Biochemist: How does an antibody grip a surface that mixes charged side chains, small polar groups and exposed backbone with only a few hydrophobic footholds? That is the problem posed by this site on a Streptomyces copper chaperone.

The target is: MSTVTTTYKVSGMTCGHCEGAVSEEISRIEGVSAVQAQAASGQVAVTSTGELDDAAVRDAVDEAGYELIGRA

The starting Fv is: VH: EVQLQQSGAELVKPGASVKLSCTASGFPIDKYMIHWVKQRPEQGLEWIGRIFARFGDIKYDPKFQGKATITADTSSNTAYLQLSSLTSEDTAVYYCARGQAMKYWGQGTTLTVSS VL: DIVLTQSQKFMSTSVGDRVSVTCKASQNIFGGLAWYQQKPGQSPKALIYSATNRASGVPDRFTGSGSGTDFTLTISNVQSEDLAEYFCQQSLDTPFTFGGGTKLEIK

Structural biologist: Every structure and binding effect here, however plausible, is computed rather than measured. Numbering runs sequentially along each chain. Binder residues carry VH or VL, and the rest are the target's.

Biochemist: The first design changes VL glycine 32 to aspartate and VL serine 50 to asparagine. The glycine grazes Ile69, while the serine hydrogen-bonds to Arg58, Glu67 and the Leu68 backbone. Is association less stable?

Structural biologist: Yes, it is predicted to be far less stable, with no reliable pose. A carboxylate near Glu67 or disrupted hydrogen bonds could be responsible.

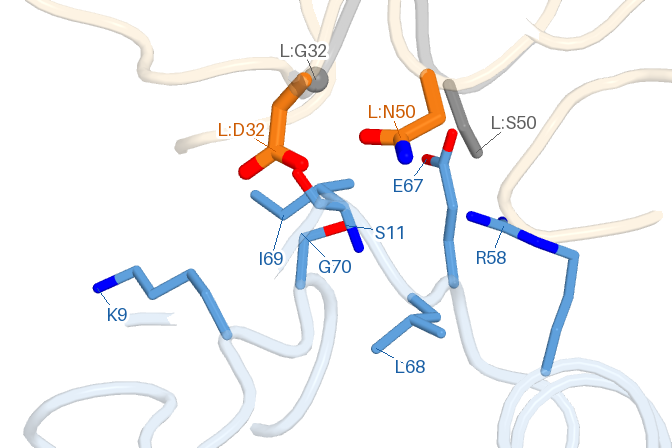
VL serine 50 to asparagine and glycine 32 to aspartate, overlaid on the earlier pose, with old side chains gray, new ones orange, and target residues including Arg58, Glu67 and Ile69 blue. Dashes in these pictures mark polar contacts in a single prediction; the description keeps to bonds found in a majority of the models.

Biochemist: VH methionine 33 rests against Gly12 and Tyr66. Does changing it to aspartate strengthen the hold?

Structural biologist: No, modelled binding gets much weaker, and no clear arrangement emerges. Burying a charge in place of a hydrophobic contact is probably costly.

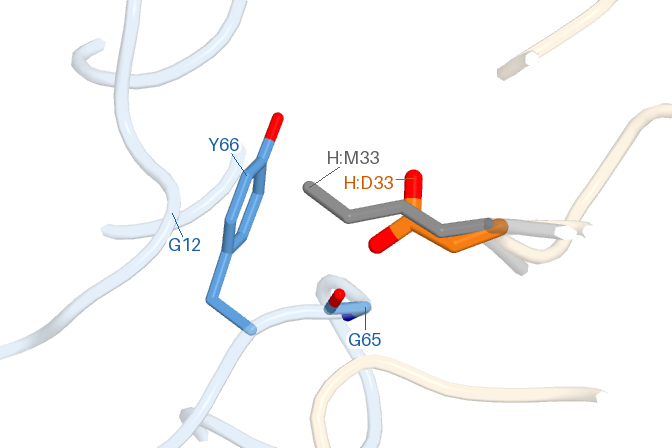
VH methionine 33 to aspartate, overlaid on the earlier pose beside Gly12, Gly65 and Tyr66.

Biochemist: VL isoleucine 29 only brushes Ile69. Does binding rise when it becomes lysine?

Structural biologist: No, predicted binding falls steeply, leaving the pose uncertain. That faint contact doesn't explain it; perhaps the isoleucine supports its own loop.

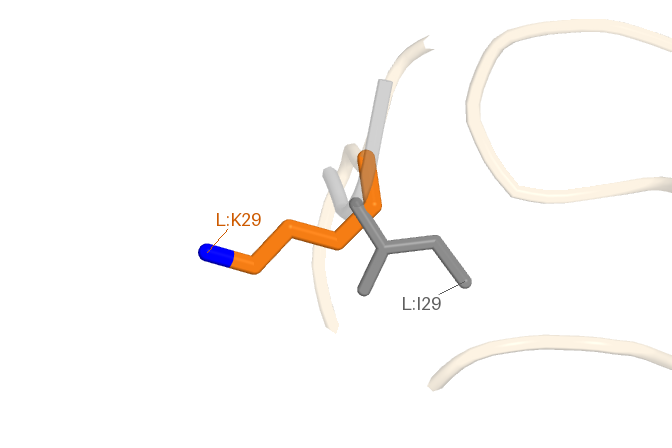
VL isoleucine 29 to lysine, overlaid on the earlier pose, with no target residue close enough to draw.

Biochemist: Next come VH phenylalanine 52 to tyrosine, VL glycine 31 to proline and VL serine 91 to arginine. The phenylalanine lies against Gly65 and Tyr66, the glycine bonds backbone to backbone with Ile69, and the serine bonds to Ser11 and Glu67. Does affinity improve?

Structural biologist: No, computed affinity drops, without a dependable pose. Proline cannot donate a backbone hydrogen bond and arginine may be too bulky, but their effects aren't separated.

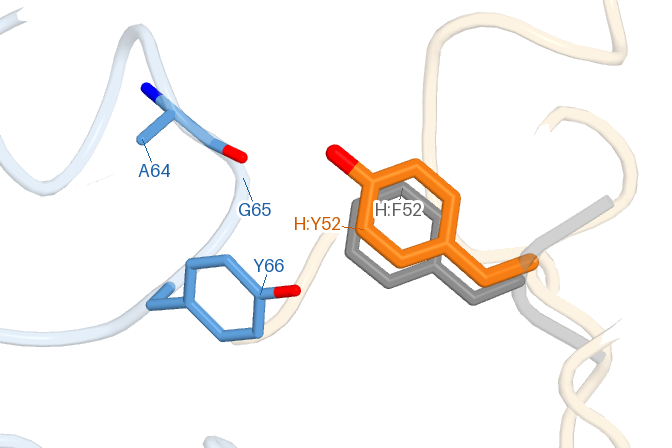
VH phenylalanine 52 to tyrosine, overlaid on the earlier pose near Ala64, Gly65 and Tyr66.

Biochemist: Take VL phenylalanine 30 to leucine with VL serine 91 to glutamate. The ring touches Lys9 and Ile69, and the serine has those bonds to Ser11 and Glu67. Is the complex destabilized?

Structural biologist: Yes, severely in the prediction, and its new contacts are unclear. Repulsion between the glutamate and Glu67 is plausible, as is lost aromatic packing.

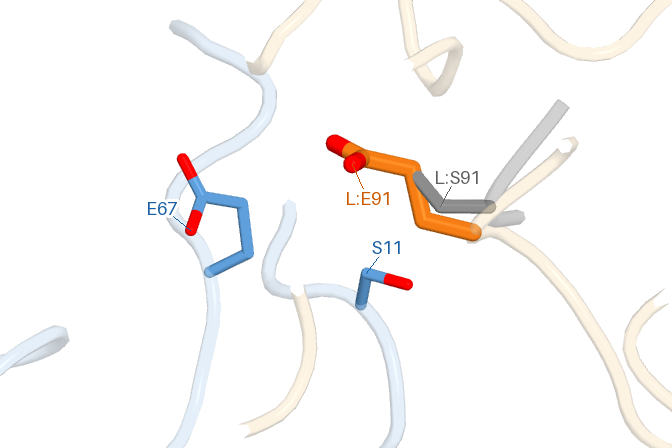
VL serine 91 to glutamate, with Ser11 and Glu67.

Biochemist: Still from the starting design, consider VL phenylalanine 30 to tryptophan and VL glycine 31 to methionine, both at positions touching Ile69. Does the grip strengthen?

Structural biologist: Yes, predicted binding strengthens, making this the running best. Tryptophan keeps the Lys9 and Ile69 contacts, while methionine preserves the backbone bond and adds packing against Ile69. Together they probably bury that hydrophobic side chain better.

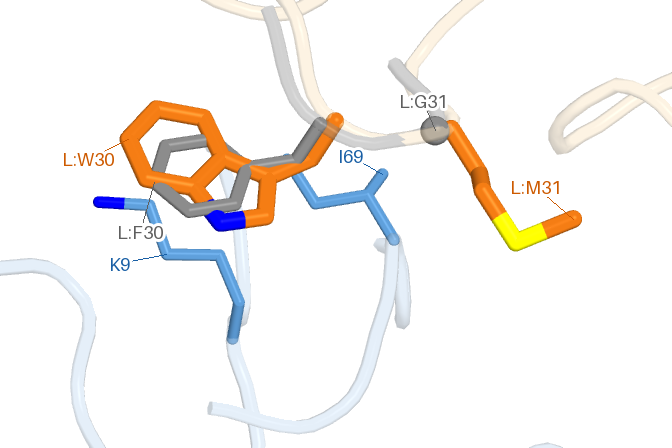
VL phenylalanine 30 to tryptophan and glycine 31 to methionine, with Lys9 and Ile69.

Biochemist: To that, add VH tyrosine 32 to phenylalanine, VL tyrosine 49 to leucine and VL leucine 92 to methionine. The first position rests on Gly65; the second skims Arg58, Asp62 and Glu67; the third skims Lys9, Ser11 and Ile69. Does binding rise?

Structural biologist: No, computed binding stays about flat, so none is kept. Gly65 remains covered, VL Met92 meets Ile69 and VL Trp30 reaches Ala72. However, VL Leu49 has no steady partner, VH Lys103 loses its Asp62 salt bridge and VL Asn53 leaves Arg58. Gains and losses may cancel.

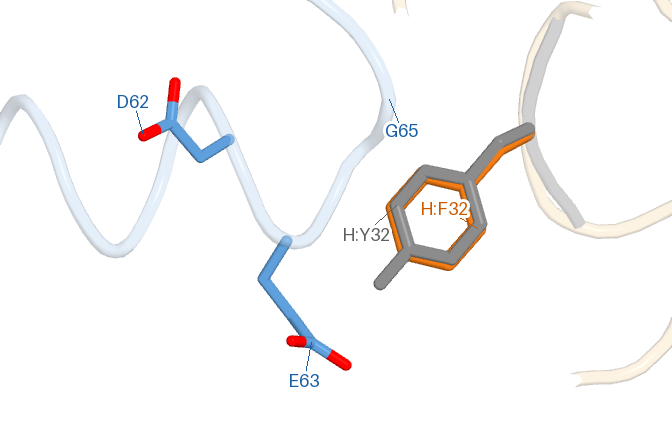
VH tyrosine 32 to phenylalanine, with Asp62, Glu63 and Gly65.

Biochemist: What about VH aspartate 57 to serine, VL methionine 31 to valine and VL serine 50 to aspartate? The originals engage Thr14, Ile69 and the Arg58, Glu67 and Leu68 cluster, respectively. Is affinity better?

Structural biologist: No, predicted affinity drops sharply, with no trustworthy pose. I suspect the acid beside Glu67, though any of the three could contribute.

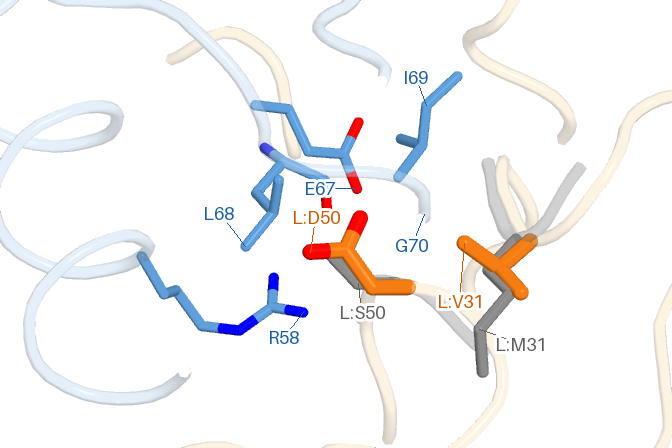
VL serine 50 to aspartate and methionine 31 to valine, overlaid on the earlier pose near Arg58, Glu67, Leu68 and Ile69.

Biochemist: Now take VH phenylalanine 55 to tyrosine, VH glutamine 100 to asparagine and VL tryptophan 30 to phenylalanine. The original phenylalanine touches His17, the glutamine bonds to Ser11 and lies along Tyr66 and Glu67, and the tryptophan covers Lys9 and Ile69. Is association less stable?

Structural biologist: Yes, modelled stability declines. The His17 contact survives, but VL Phe30 misses Ile69, and VH Asn100 bonds to Ser11 without glutamine's packing. VH Ala101 and VH Lys103 also lose Glu67 and Asp62. The shorter side chains may lack the necessary reach.

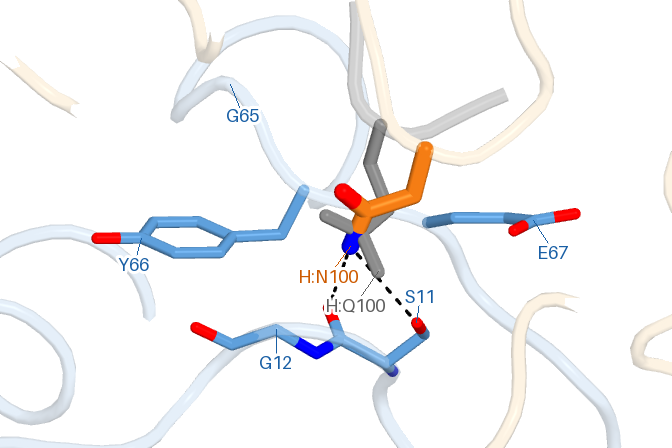
VH glutamine 100 to asparagine, with Ser11, Tyr66 and Glu67.

Biochemist: Another design combines VH arginine 50 to glutamine, VH aspartate 57 to histidine and VL isoleucine 29 to leucine. The arginine grazes Thr14, the aspartate hydrogen-bonds to it, and the isoleucine brushes Ile69. Does the hold tighten?

Structural biologist: No, it is expected to weaken. Histidine keeps the Thr14 bond and adds Cys15, leucine still brushes Ile69, and glutamine finds no lasting contact. Elsewhere, VH Met33 loses Tyr66, VH Gln100 its Ser11 bond and VH Ala101 its Glu67 contact, suggesting a disturbed central fit.

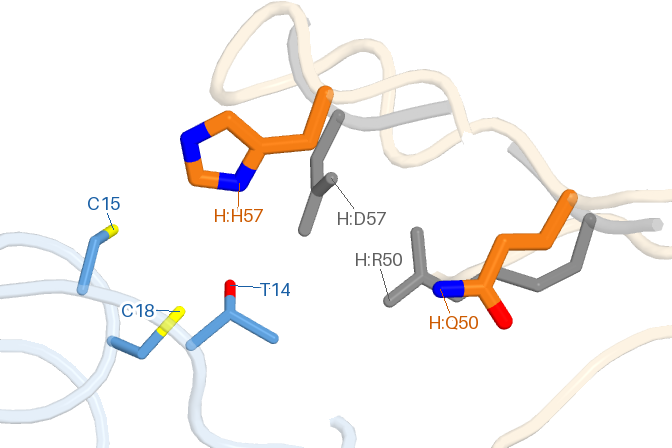
VH aspartate 57 to histidine and arginine 50 to glutamine, with Thr14, Cys15 and Cys18.

Biochemist: VL asparagine 53 leans on Arg58. Does binding rise with phenylalanine there?

Structural biologist: No, it stays roughly level in the prediction, and the running best stands. The ring also leans on Arg58, apparently adding little.

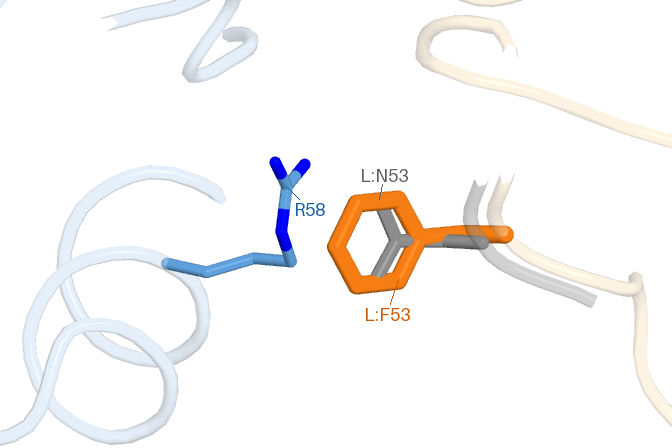
VL asparagine 53 to phenylalanine, with Arg58.

Biochemist: VL phenylalanine 96 has no consistent target contact. Does mutation to tyrosine improve affinity?

Structural biologist: Yes, computed affinity improves, and the mutation is kept. Tyrosine just grazes Gly12, while VH Lys59 gains Thr14 and VL Trp30 gains Ala72. The benefit may come indirectly, from how the Fv sits.

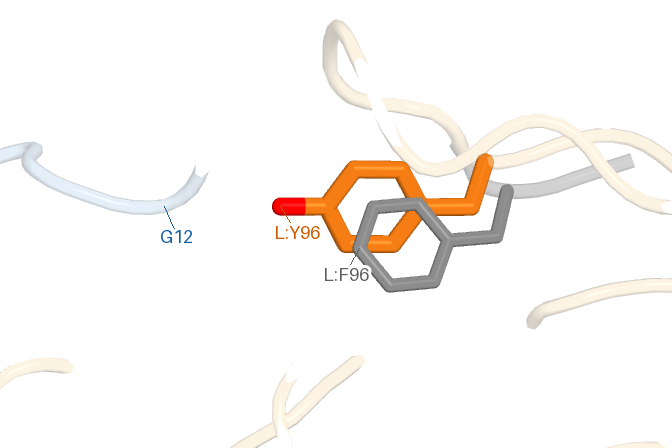
VL phenylalanine 96 to tyrosine, with Gly12.

Biochemist: Next are VH phenylalanine 52 to arginine, VL asparagine 53 to isoleucine and VL alanine 55 to valine. The phenylalanine covers Gly65 and Tyr66, the asparagine meets Arg58, and the alanine has no regular partner. Does stability suffer?

Structural biologist: No, predicted association becomes more stable, and all three join the running best. Arginine lies against Tyr66 and hydrogen-bonds to it and the Ala64 backbone. Isoleucine keeps Arg58, and valine stays unengaged. VL Tyr49 gains a bond to Asp62, VH Tyr32 meets Gly65 and VH Phe55 reaches Cys18, although VH Lys59 leaves Thr14. Arginine's mix of packing and bonding may help, but it isn't tested alone.

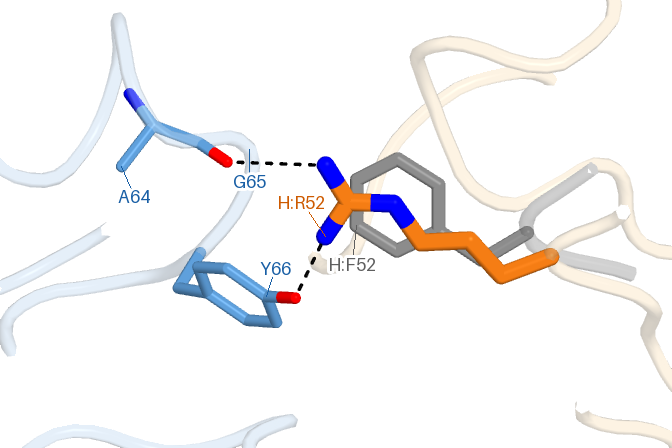
VH phenylalanine 52 to arginine, with Ala64, Gly65 and Tyr66.

Biochemist: Does reverting VL methionine 31 to glycine and VL isoleucine 53 to asparagine, at the Ile69 and Arg58 contacts, strengthen binding?

Structural biologist: No, modelled binding weakens. The backbone bond and Arg58 contact persist, but methionine's packing against Ile69 disappears, as does the VL Tyr49 bond to Asp62. Either loss could matter.

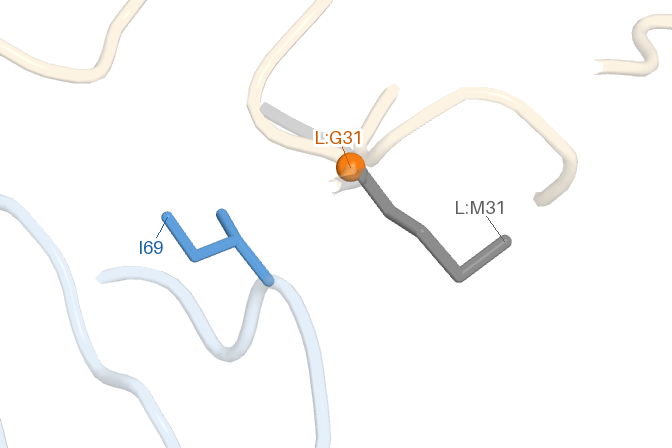
VL methionine 31 to glycine, with Ile69.

Biochemist: VL glycine 32 lightly contacts Glu67 and Ile69. Does binding rise when it becomes histidine?

Structural biologist: No, predicted binding falls a long way, with no convincing pose. Together with the earlier aspartate design, this suggests little room for a side chain, or a loop shape that needs glycine.

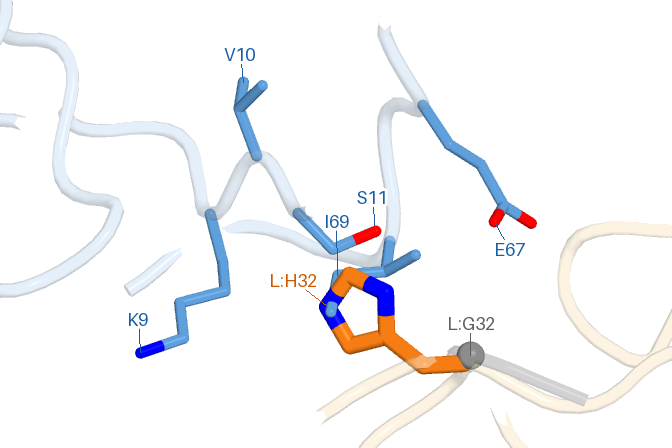
VL glycine 32 to histidine, overlaid on the earlier pose near Lys9, Ser11, Glu67 and Ile69.

Biochemist: VH arginine 54 makes no persistent target contact. Does changing it to glutamate improve affinity?

Structural biologist: No, computed affinity is about steady, so the mutation is left out. Glutamate also stays clear of the target, which may explain the tolerance, although VH Lys31 loses its Glu63 salt bridge and VH Tyr32 leaves Gly65.

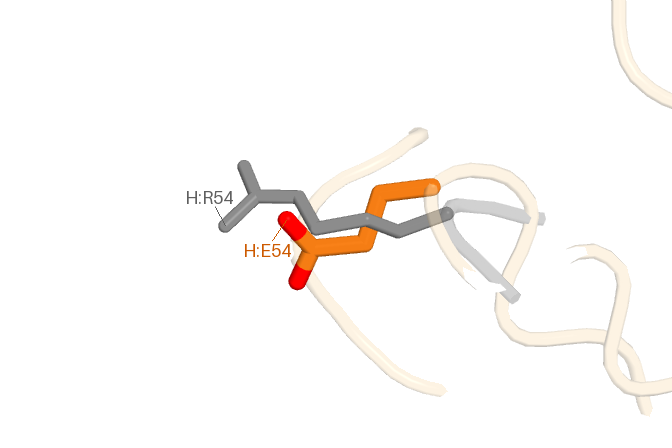
VH arginine 54 to glutamate, with no target residue close enough to draw.

Biochemist: Which design is best overall?

Structural biologist: The one carrying VH Arg52 with VL Trp30, Met31, Ile53, Val55 and Tyr96. It is predicted to bind far better than the start, with moderate confidence in its interface.

Its sequences are: VH: EVQLQQSGAELVKPGASVKLSCTASGFPIDKYMIHWVKQRPEQGLEWIGRIRARFGDIKYDPKFQGKATITADTSSNTAYLQLSSLTSEDTAVYYCARGQAMKYWGQGTTLTVSS VL: DIVLTQSQKFMSTSVGDRVSVTCKASQNIWMGLAWYQQKPGQSPKALIYSATIRVSGVPDRFTGSGSGTDFTLTISNVQSEDLAEYFCQQSLDTPYTFGGGTKLEIK

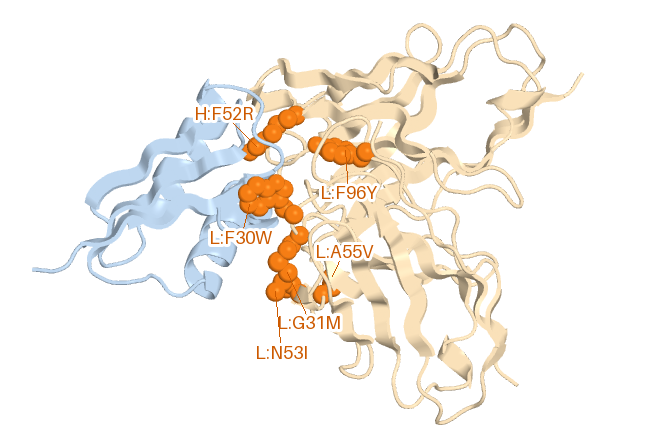
The final complex, with the target pale blue, the binder pale orange and side chains that differ from the start as orange spheres.

Biochemist: So what does this target want?

Structural biologist: The predictions favor large hydrophobic side chains at VL 30 and 31, covering Ile69 while preserving its backbone bond. Around Tyr66, they favor methionine at VH 33 and long side chains that both pack and hydrogen-bond, as VH Arg52 and VH Gln100 do. Beside Glu67, they favor keeping small residues: VL Gly32, VL Ser50 and VL Ser91. Tyrosine helps at VL 96, whereas VL 53 and VH 54 look tolerant.

They argue against aspartate at VH 33, lysine at VL 29, bulk at VL 32 and new acids near Glu67. Preferences drawn from combined mutations, including that last one, remain less certain.